The target is the bacterial regulatory protein ArsR: MSPRRSSPKPQAKAKIFAALGDETRLSLLVRLSDGQRQSIAQLTEGSKLTRQAVTKHLRILERVRIVHSTRAGRESLFEFNPKPLDELKRYLDLVSERWDQTLSRLKSFVEINEE

The starting design is an antibody Fv: VH: QVQLVQSGAEVKKPGSSVKVSCKASGGSILFMKLHWVRQAPGQGLEYLGYIIPITDDTNYNEKFKGRVTITADKSTSTAYMELSSLRSEDTAVYYCARGDPEKRTGPFAYWGQGTMVTVSS VL: DVVMTQSPLSLPVTLGQPASISCRSSQSLLLSKEDTLLYWFQQRPGQSPRRLIYKASIRDSGVPDRFSGSGSGTDFTLKISRVEAEDVGVYYCMQSFRYPPTFGQGTKLEIK

Computed backbone of the complex, before any changes:
């Protein structure tokens, strides 16, 4: 039985990693992670970024669902969505556990053969 | 239990600089937005700026821009606030503060114990 | 900068009686119907500030239920239903709607 049938899909996780692979987007996520929703105007005012740059980066994060937008009048309010990162964390835990199990089996094999 | 532990009290002369440290105990500062606030004796609270240690992104209150520098050492989980060209009106208790990393209830959920900086001739 | 104005600046109260502290902002702090970016802090003598209330009305964990926050837009109130000796200190409102965050002048609560 292939372990891939029970494993998270690596391609979906790769897109999340790619979205996080930018310092500007990491900073925007940290700004949103304290739970305060913010408009593009607020995110621009509290940072060194232009409004255009903030919008571009938020769209990238929204495509992988790391941020959510909701409409409030004419403005869109952005908030951090932890679900994709929680899924990514579980995936990394699974990969790490499998690696630990592999190393443990290799260590046991080596120790048995020392005699 | 996250704690923010700050460096001890300092006495400085006008024109000099001071560097106050803030160490995260029981956790990392890496993915935090860490704020600095001061309070002159008998006065209210005044915001200085923040750092985001993972990226070293900083933003300073315009009132202090040019005199304040905020940095972080990720390996020791310690942030620093340096204030230069000190004047007597910079005498204050300096605090670091941050949000709750798990509950996401907004800023200033946890505060350091404060560092008294006295500027006198 | 958003100006935060508190009243009263000094508040003597008899033990067991209610207390009310007003905070007014120079502009609306309403981001949405669920998000009013107004916060309350308590600073006991010789201590660091402690956050009591976030988003105008939600108590932080471990804050006694005798503390409540209310208000909308530009006018906000912190109430203490029955003042206790441990409530002595200075209370600050703060906004995080516009950078930089700004604080009210503080209200010193004392027991008569």
């Amino acid at each position: 039985m292939s372990p891939r049938r029970s494993s998270p899909k690596p391609q979906a996780k790769a897109k999340i990693f790619a979205a996080l692979g930018d310092e500007t987007r990491l900073s925007l996520l940290v700004r949103l992670s304290d739970g305060q929703r913010q408009s593009i105007a607020q995110l621009t005012e509290g940072s060194k970024l232009t409004r255009q740059a903030v919008t571009k980066h938020l769209r990238i994060l929204e495509r992988v669902r790391i941020v959510h937008s909701t409409r409030a009048g004419r403005e869109s309010l952005f908030e951090f969505n932890p679900k994709p990162l929680d899924e990514l964390k579980r995936y990394l835990d699974l990969v790490s556990e499998r690696w630990d199990q592999t190393l443990s089996r290799l260590k046991s094999f080596v120790e048995i053969n020392e005699e | 239990q996250v704690q923010l532990v700050q460096s001890g009290a300092e006495v400085k002369k006008p024109g000099s600089s001071v560097k106050v440290s803030c160490k995260a105990s029981g956790g990392s500062i890496l993915f935090m937005k860490l704020h600095w606030v001061r309070q002159a004796p008998g006065q209210g609270l005044e915001y200085l700026g923040y750092i985001i240690p993972i990226t070293d992104d900083t933003n300073y209150n315009e009132k202090f821009k040019g005199r304040v520098t905020i940095t972080a050492d990720k390996s020791t989980s310690t942030a620093y606030m340096e204030l230069s060209s000190l004047r007597s009106e910079d005498t204050a208790v300096y605090y670091c503060a941050r949000g709750d990393p798990e509950k996401r209830t907004g800023p200033f959920a946890y505060w350091g114990q404060g560092t008294m900086v006295t500027v006198s001739s | 900068d958003v100006v935060m104005t508190q009243s009263p600046l000094s508040l003597p109260v008899t033990l067991g009686q209610p207390a009310s502290i007003s905070c007014r902002s120079s502009q609306s702090l309403l981001l949405s119907k669920e998000d009013t970016l107004l916060y309350w802090f308590q600073q006991r003598p010789g201590q660091s500030p402690r956050r009591l209330i976030y988003k105008a009305s939600i108590r932080d964990s471990g804050v006694p239920d005798r503390f409540s926050g209310s208000g909308s837009g530009t006018d906000f109130t912190l109430k203490i239903s029955r003042v206790e000796a441990e409530d002595v200190g200075v209370y600050y409102c703060m906004q995080s709607f516009r950078y930089p965050p700004t604080f009210g002048q503080g209200t010193k609560l004392e027991i008569k």

Every structure and binding verdict here comes from computation, with no experiment behind it. Binder residues carry H: or L: for the heavy or light chain, target residues have no prefix, and numbering is sequential along each chain.

CDR-H2 lies against the target helix bearing Glu23, Ser27, Val30 and Arg31, and also reaches Gly46 and Lys48. CDR-H3 makes backbone hydrogen bonds with Asp34 in the following loop. CDR-L1 meets Gln36 and Arg37 in that loop, along with Leu77, while CDR-L3 spans Gln36, Gln42, Glu45 and Gly46.

## Step 1: L:Leu31

The first substitution, L:Leu31 to Trp, replaces a CDR-L1 side chain resting on Arg37 and Leu77. The variant scores far below the starting design, which remains the baseline. It yields no reliable pose, so crowding by the larger indole is only a plausible explanation.

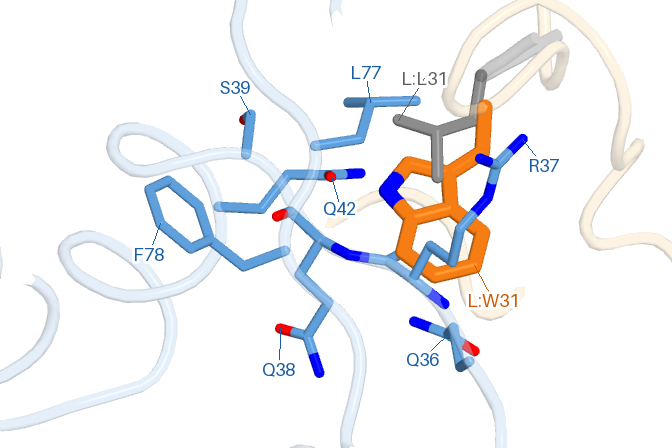
L:Leu31 to Trp, overlaid on the earlier pose, with the old side chain gray, the new one orange and target residues such as Arg37 and Leu77 blue. The close-ups each come from a single predicted structure, whose polar contacts are dashed; only those that persist from model to model count as bonds in the text.

## Step 2: H:Gly106 and L:Ser96

H:Gly106 to His comes with L:Ser96 to Gly. The original glycine bonds backbone to backbone with Asp34, and the serine hydrogen-bonds to Gln36 through both backbone and side chain. This variant is far less likely to bind, by the model, and cannot be placed with confidence. Histidine may crowd the loop, or the serine hydroxyl may be missed; the two effects cannot be separated.

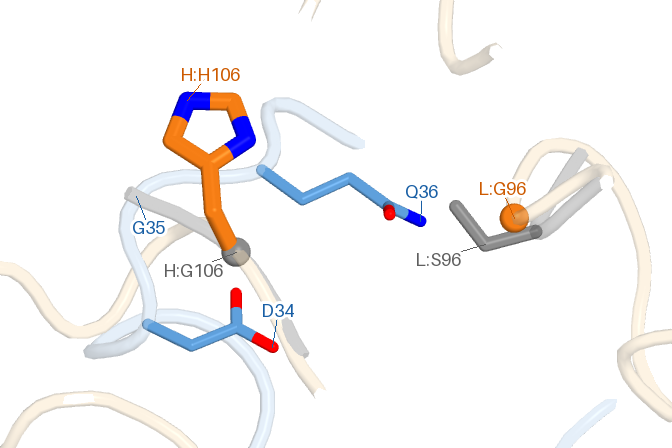
L:Ser96 to Gly and H:Gly106 to His, overlaid on the earlier pose beside Asp34, Gly35 and Gln36.

## Step 3: L:Leu37

L:Leu37 to Tyr changes a CDR-L1 residue lying against Gln36. The substitution is predicted to improve binding and enters the baseline. Tyrosine keeps that contact, extends to Gln42, and hydrogen-bonds to both Gln42 and the Arg37 backbone. A ring tipped with a hydroxyl seems to suit this polar patch, even though H:Thr105 and L:Ser32 lose hydrogen bonds.

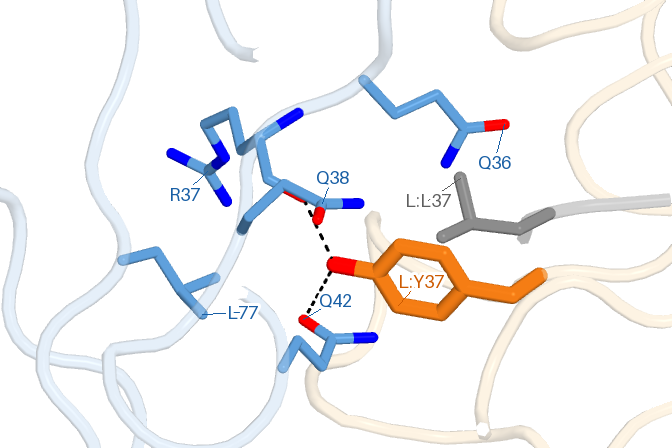
L:Leu37 to Tyr, with Gln36, Arg37 and Gln42.

## Step 4: H:Asp57 and H:Gly99

This step pairs H:Asp57 to Met with H:Gly99 to Val. The CDR-H2 aspartate touches Ser27 and forms a salt bridge with Arg31, while the CDR-H3 glycine grazes Asp34. The pair scores level with the baseline and is set aside. Methionine makes little contact and H:Tyr50 loses its hydrogen bonds, but valine packs against Asp34, which also gains a salt bridge from H:Lys33. Gains and losses may cancel.

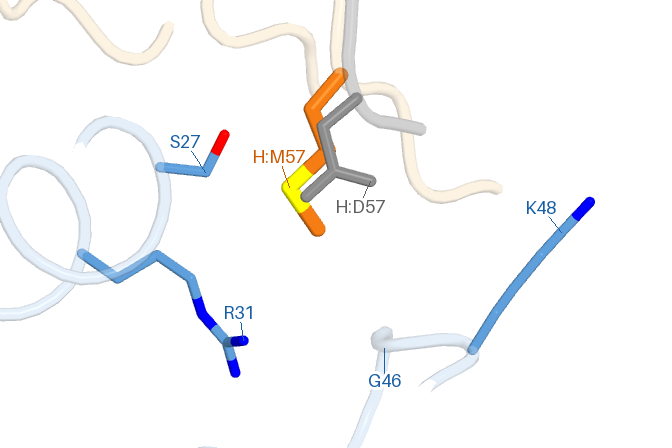
H:Asp57 to Met, with Ser27, Arg31, Gly46 and Lys48.

## Step 5: H:Asp57

H:Asp57 to Asn removes the charge facing Arg31 while preserving the shape against Ser27. Predicted binding is essentially unchanged, and aspartate stays. Asparagine still touches Ser27 but has no salt bridge, which suggests that this charge pair is dispensable.

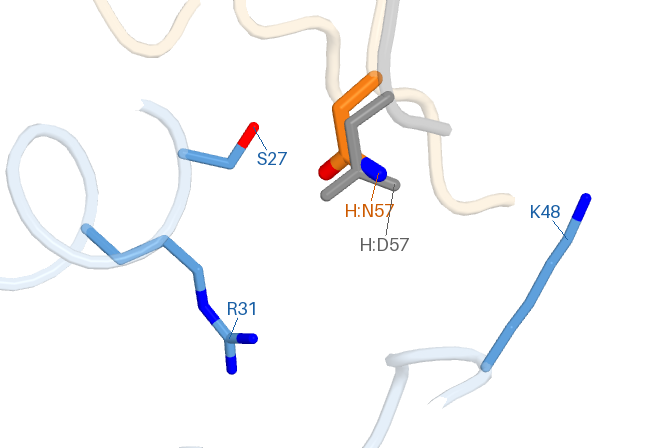
H:Asp57 to Asn, with Ser27, Arg31 and Lys48.

## Step 6: L:Phe97

In CDR-L3, L:Phe97 to Lys replaces a ring that now only brushes Gln42 and Glu45. By the model, the result is more likely to bind, and it becomes the baseline. The lysine backbone hydrogen-bonds to Gln42, as phenylalanine's did at the start, and H:Arg104 shifts from Ser33 onto Asp34, Gly35 and Pro82. A backbone bond needs no particular side chain, so the benefit may lie in having a positive, water-friendly group near acidic Glu45, although no salt bridge appears.

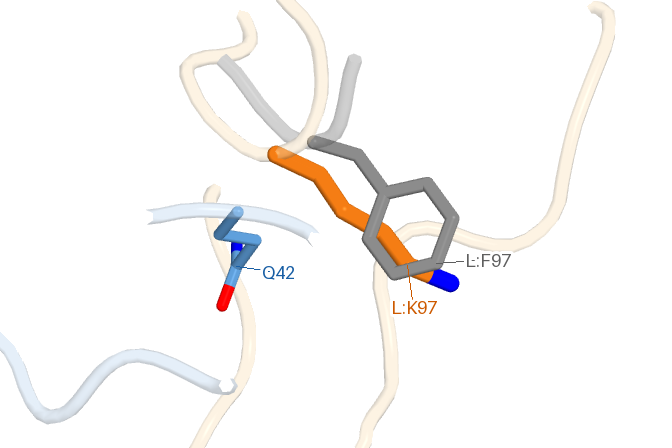
L:Phe97 to Lys, beside Gln42.

## Step 7: L:Lys33

L:Lys33 to Glu reverses a CDR-L1 charge that has no lasting contact with the target. The variant scores about the same and is not kept. Glutamate also finds no partner, so charge here probably matters little.

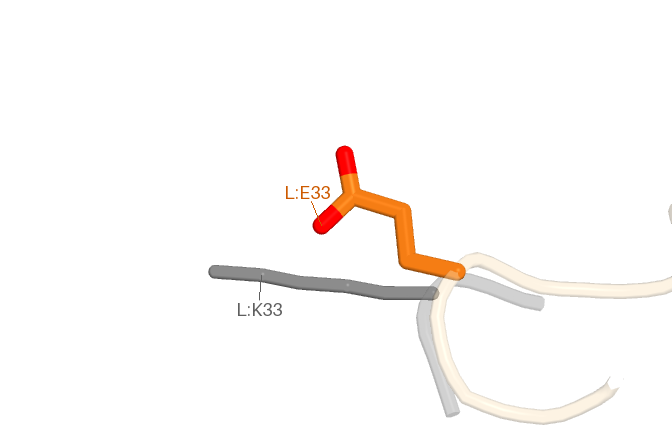
L:Lys33 to Glu, with no target residue near enough to draw.

## Step 8: L:Ile58

L:Ile58 to Asn puts a polar group at a CDR-L2 position off the interface. The model finds binding about as likely as before, and the baseline stands. Asparagine does not engage the target either. Elsewhere, H:Pro107 meets Gln36 and L:Lys55 bonds to the Gly35 backbone, without evident benefit.

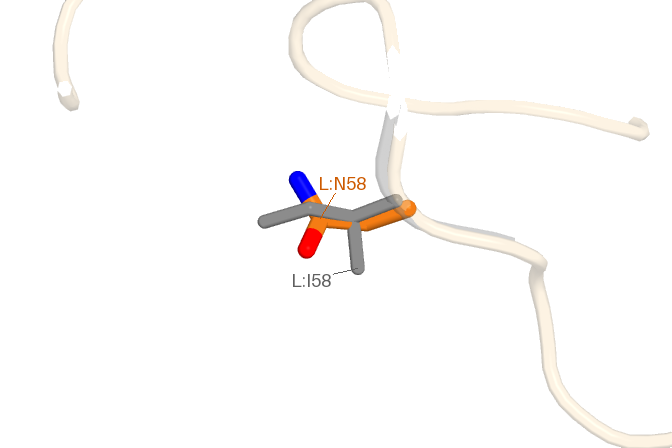
L:Ile58 to Asn, with no target residue within drawing range.

## Step 9: H:Arg104

H:Arg104 to Gly removes the CDR-H3 side chain lying across Asp34, Gly35 and Pro82. This is predicted to impair binding, so arginine remains. Glycine only skims Gly35, and both the H:Thr105 backbone bond to Asp34 and the H:Asp57 salt bridge disappear. The long side chain probably supplies packing surface, and glycine may also loosen the loop.

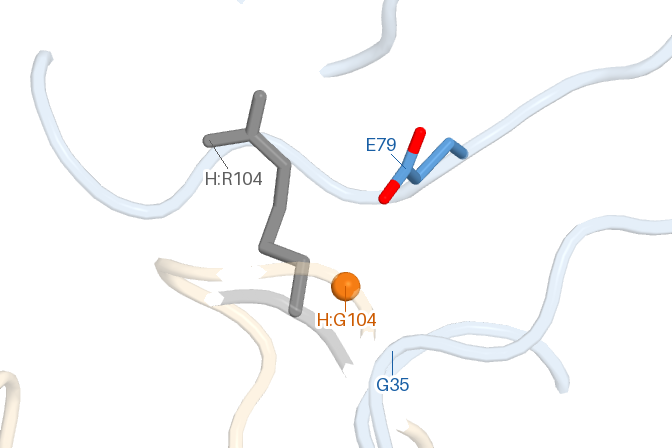
H:Arg104 to Gly near Gly35 and Glu79, with the old binder overlaid on the new pose.

## Step 10: H:Pro107

H:Pro107 to Lys alters a CDR-H3 residue in faint contact with Asp34 and Gln36. It scores on a par with the baseline and is not adopted. Lysine forms a salt bridge with Asp34 while H:Arg104 stops packing there, so one contact may simply replace another.

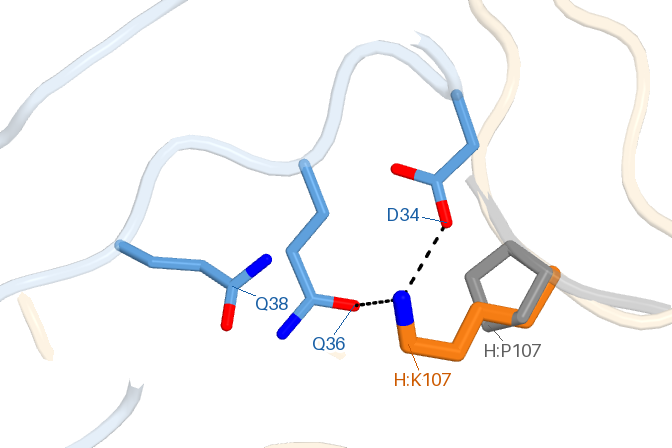
H:Pro107 to Lys, with Asp34, Gln36 and Gln38.

## Step 11: L:Tyr39

L:Tyr39 to Met replaces a CDR-L1 hydrogen-bond partner of Gln36. Predicted binding holds steady, and tyrosine is retained. Methionine hardly reaches Gln36, suggesting that the bond adds little, although a new H:Arg104 contact with Phe80 could compensate.

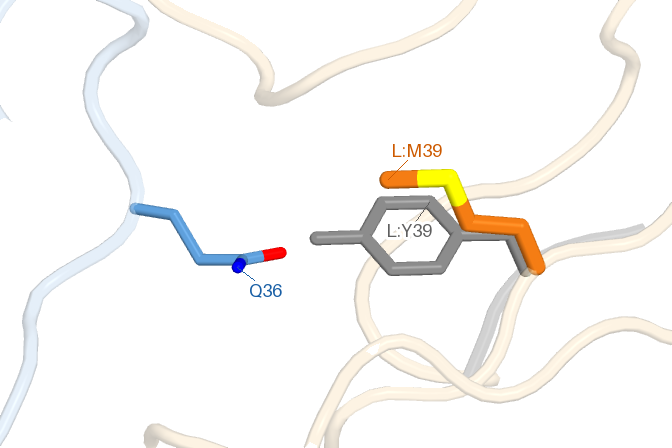
L:Tyr39 to Met, beside Gln36.

## Step 12: L:Lys97

L:Lys97 to Leu revisits the residue whose backbone bonds to Gln42. The variant scores below the baseline and is dropped. Leucine keeps the bond and adds packing against Gln42, while H:Asp57 loses its bond to Ser27 and H:Arg104 leaves Pro82. Since lysine outscores both leucine and phenylalanine, charge or polarity seems to count for more here than hydrophobic contact.

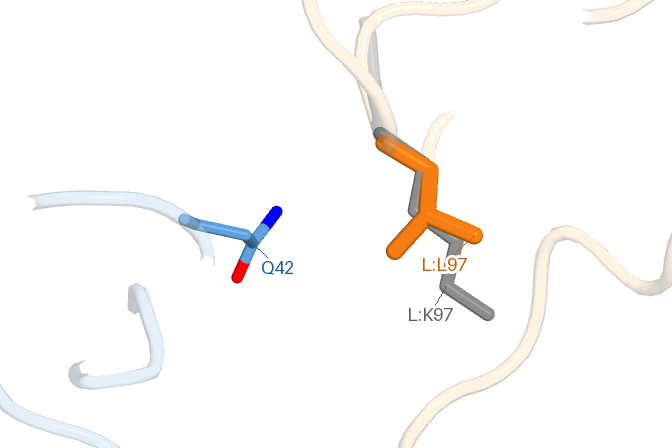
L:Lys97 to Leu, beside Gln42.

## Step 13: H:Ile52

H:Ile52 to Tyr changes the CDR-H2 residue seated on Ser27 and Val30. It is predicted to impair binding severely, and isoleucine stays. Tyrosine lies on Val30 and Arg31 instead, and H:Thr55 loses its hold on Glu23 and Ser27. The larger ring probably displaces the loop from the helix, a cost that new H:Lys33 contacts with Asp34 do not appear to repay.

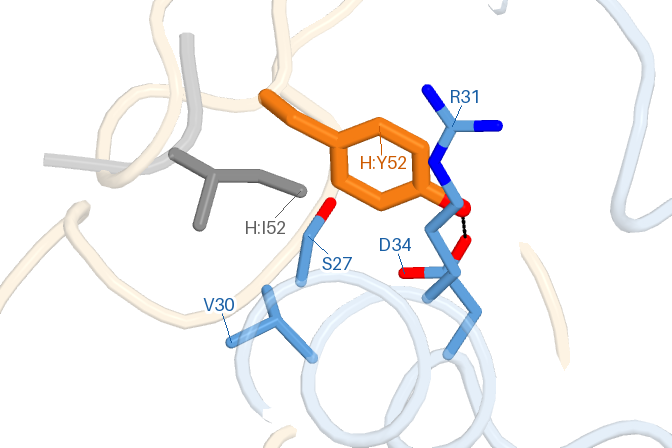
H:Ile52 to Tyr, with Ser27, Val30, Arg31 and Asp34.

## Step 14: H:Lys33 and L:Leu30

H:Lys33 to Leu accompanies L:Leu30 to Gln. The CDR-H1 lysine lightly touches Val30 and Arg31, whereas the CDR-L1 leucine has no persistent target contact. Together they score above the baseline, and both are carried forward. H:Leu33 and H:Ile52 now pack against Arg31, which loses its bonds to H:Tyr50 and H:Asp57, while L:Gln30 stays off the target. Replacing a positive charge beside arginine with a nonpolar surface is a plausible reason, but neither substitution is tested alone.

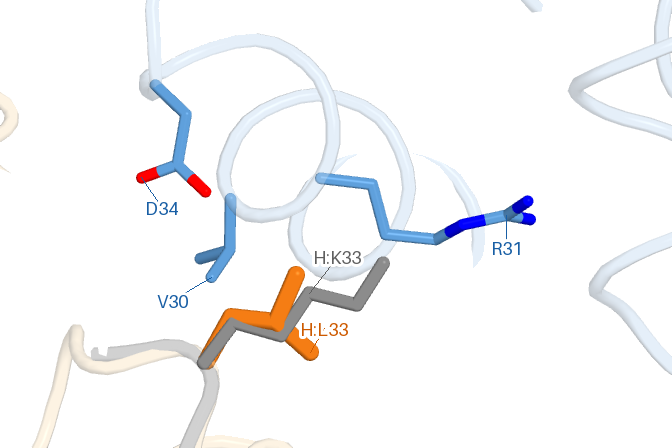
H:Lys33 to Leu, with Val30, Arg31 and Asp34.

## Step 15: L:Tyr39

L:Tyr39 to Leu puts a shorter, nonpolar side chain where tyrosine bonds to Gln36. The variant is about as likely to bind, by the model, and the baseline is unchanged. Leucine makes no stable contact, but L:Ser96 regains hydrogen bonds to Gln36. As with methionine, the tyrosine's bond appears replaceable.

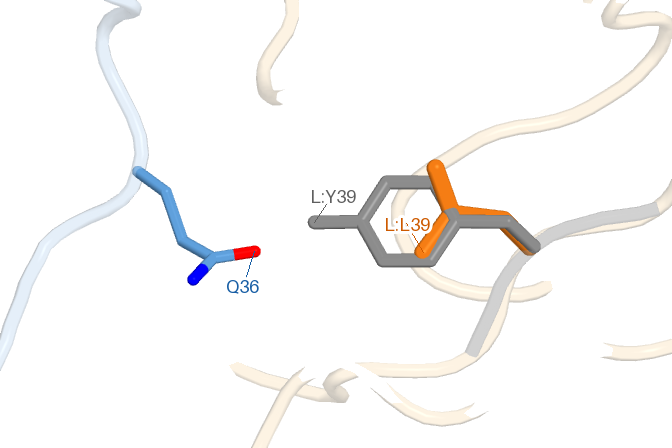
L:Tyr39 to Leu, beside Gln36.

## The resulting design

The best design carries L:Leu37 to Tyr, L:Phe97 to Lys, H:Lys33 to Leu and L:Leu30 to Gln. It scores far above the start, with a confidently predicted interface.

Its sequence is: VH: QVQLVQSGAEVKKPGSSVKVSCKASGGSILFMLLHWVRQAPGQGLEYLGYIIPITDDTNYNEKFKGRVTITADKSTSTAYMELSSLRSEDTAVYYCARGDPEKRTGPFAYWGQGTMVTVSS VL: DVVMTQSPLSLPVTLGQPASISCRSSQSLQLSKEDTYLYWFQQRPGQSPRRLIYKASIRDSGVPDRFSGSGSGTDFTLKISRVEAEDVGVYYCMQSKRYPPTFGQGTKLEIK

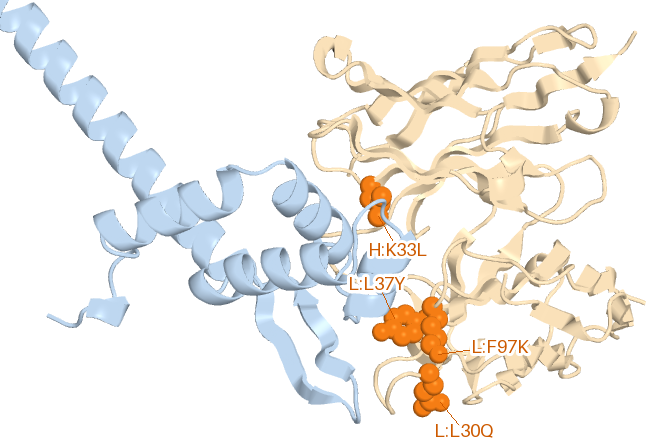
The whole final complex, with the target pale blue, the binder pale orange and side chains that differ from the start as orange spheres.

## What this target wants

Against the Ser27, Val30 and Arg31 helix, the predictions favor medium-sized aliphatic side chains: H:Ile52 and, on the evidence of a paired change, H:Leu33. H:Thr55 adds a hydrogen bond to Ser27. Over Gly35 and Pro82, they favor the long side chain of H:Arg104.

On the light chain, they favor a hydrogen-bonding aromatic, L:Tyr37, against Gln36 and Gln42, and L:Lys97 over a hydrophobic residue. In the final model, L:Glu34 and L:Asp35 pair with Arg37 and L:Arg98 pairs with Glu45, though no step tests these salt bridges.

The predictions argue against large aromatics in place of H:Ile52 or L:Leu31, glycine in place of H:Arg104, and the combination of H:Gly106 to His with L:Ser96 to Gly. H:Asp57, H:Pro107 and L:Tyr39 tolerate the substitutions tried, so a single polar contact gained or lost is a poor guide to predicted binding.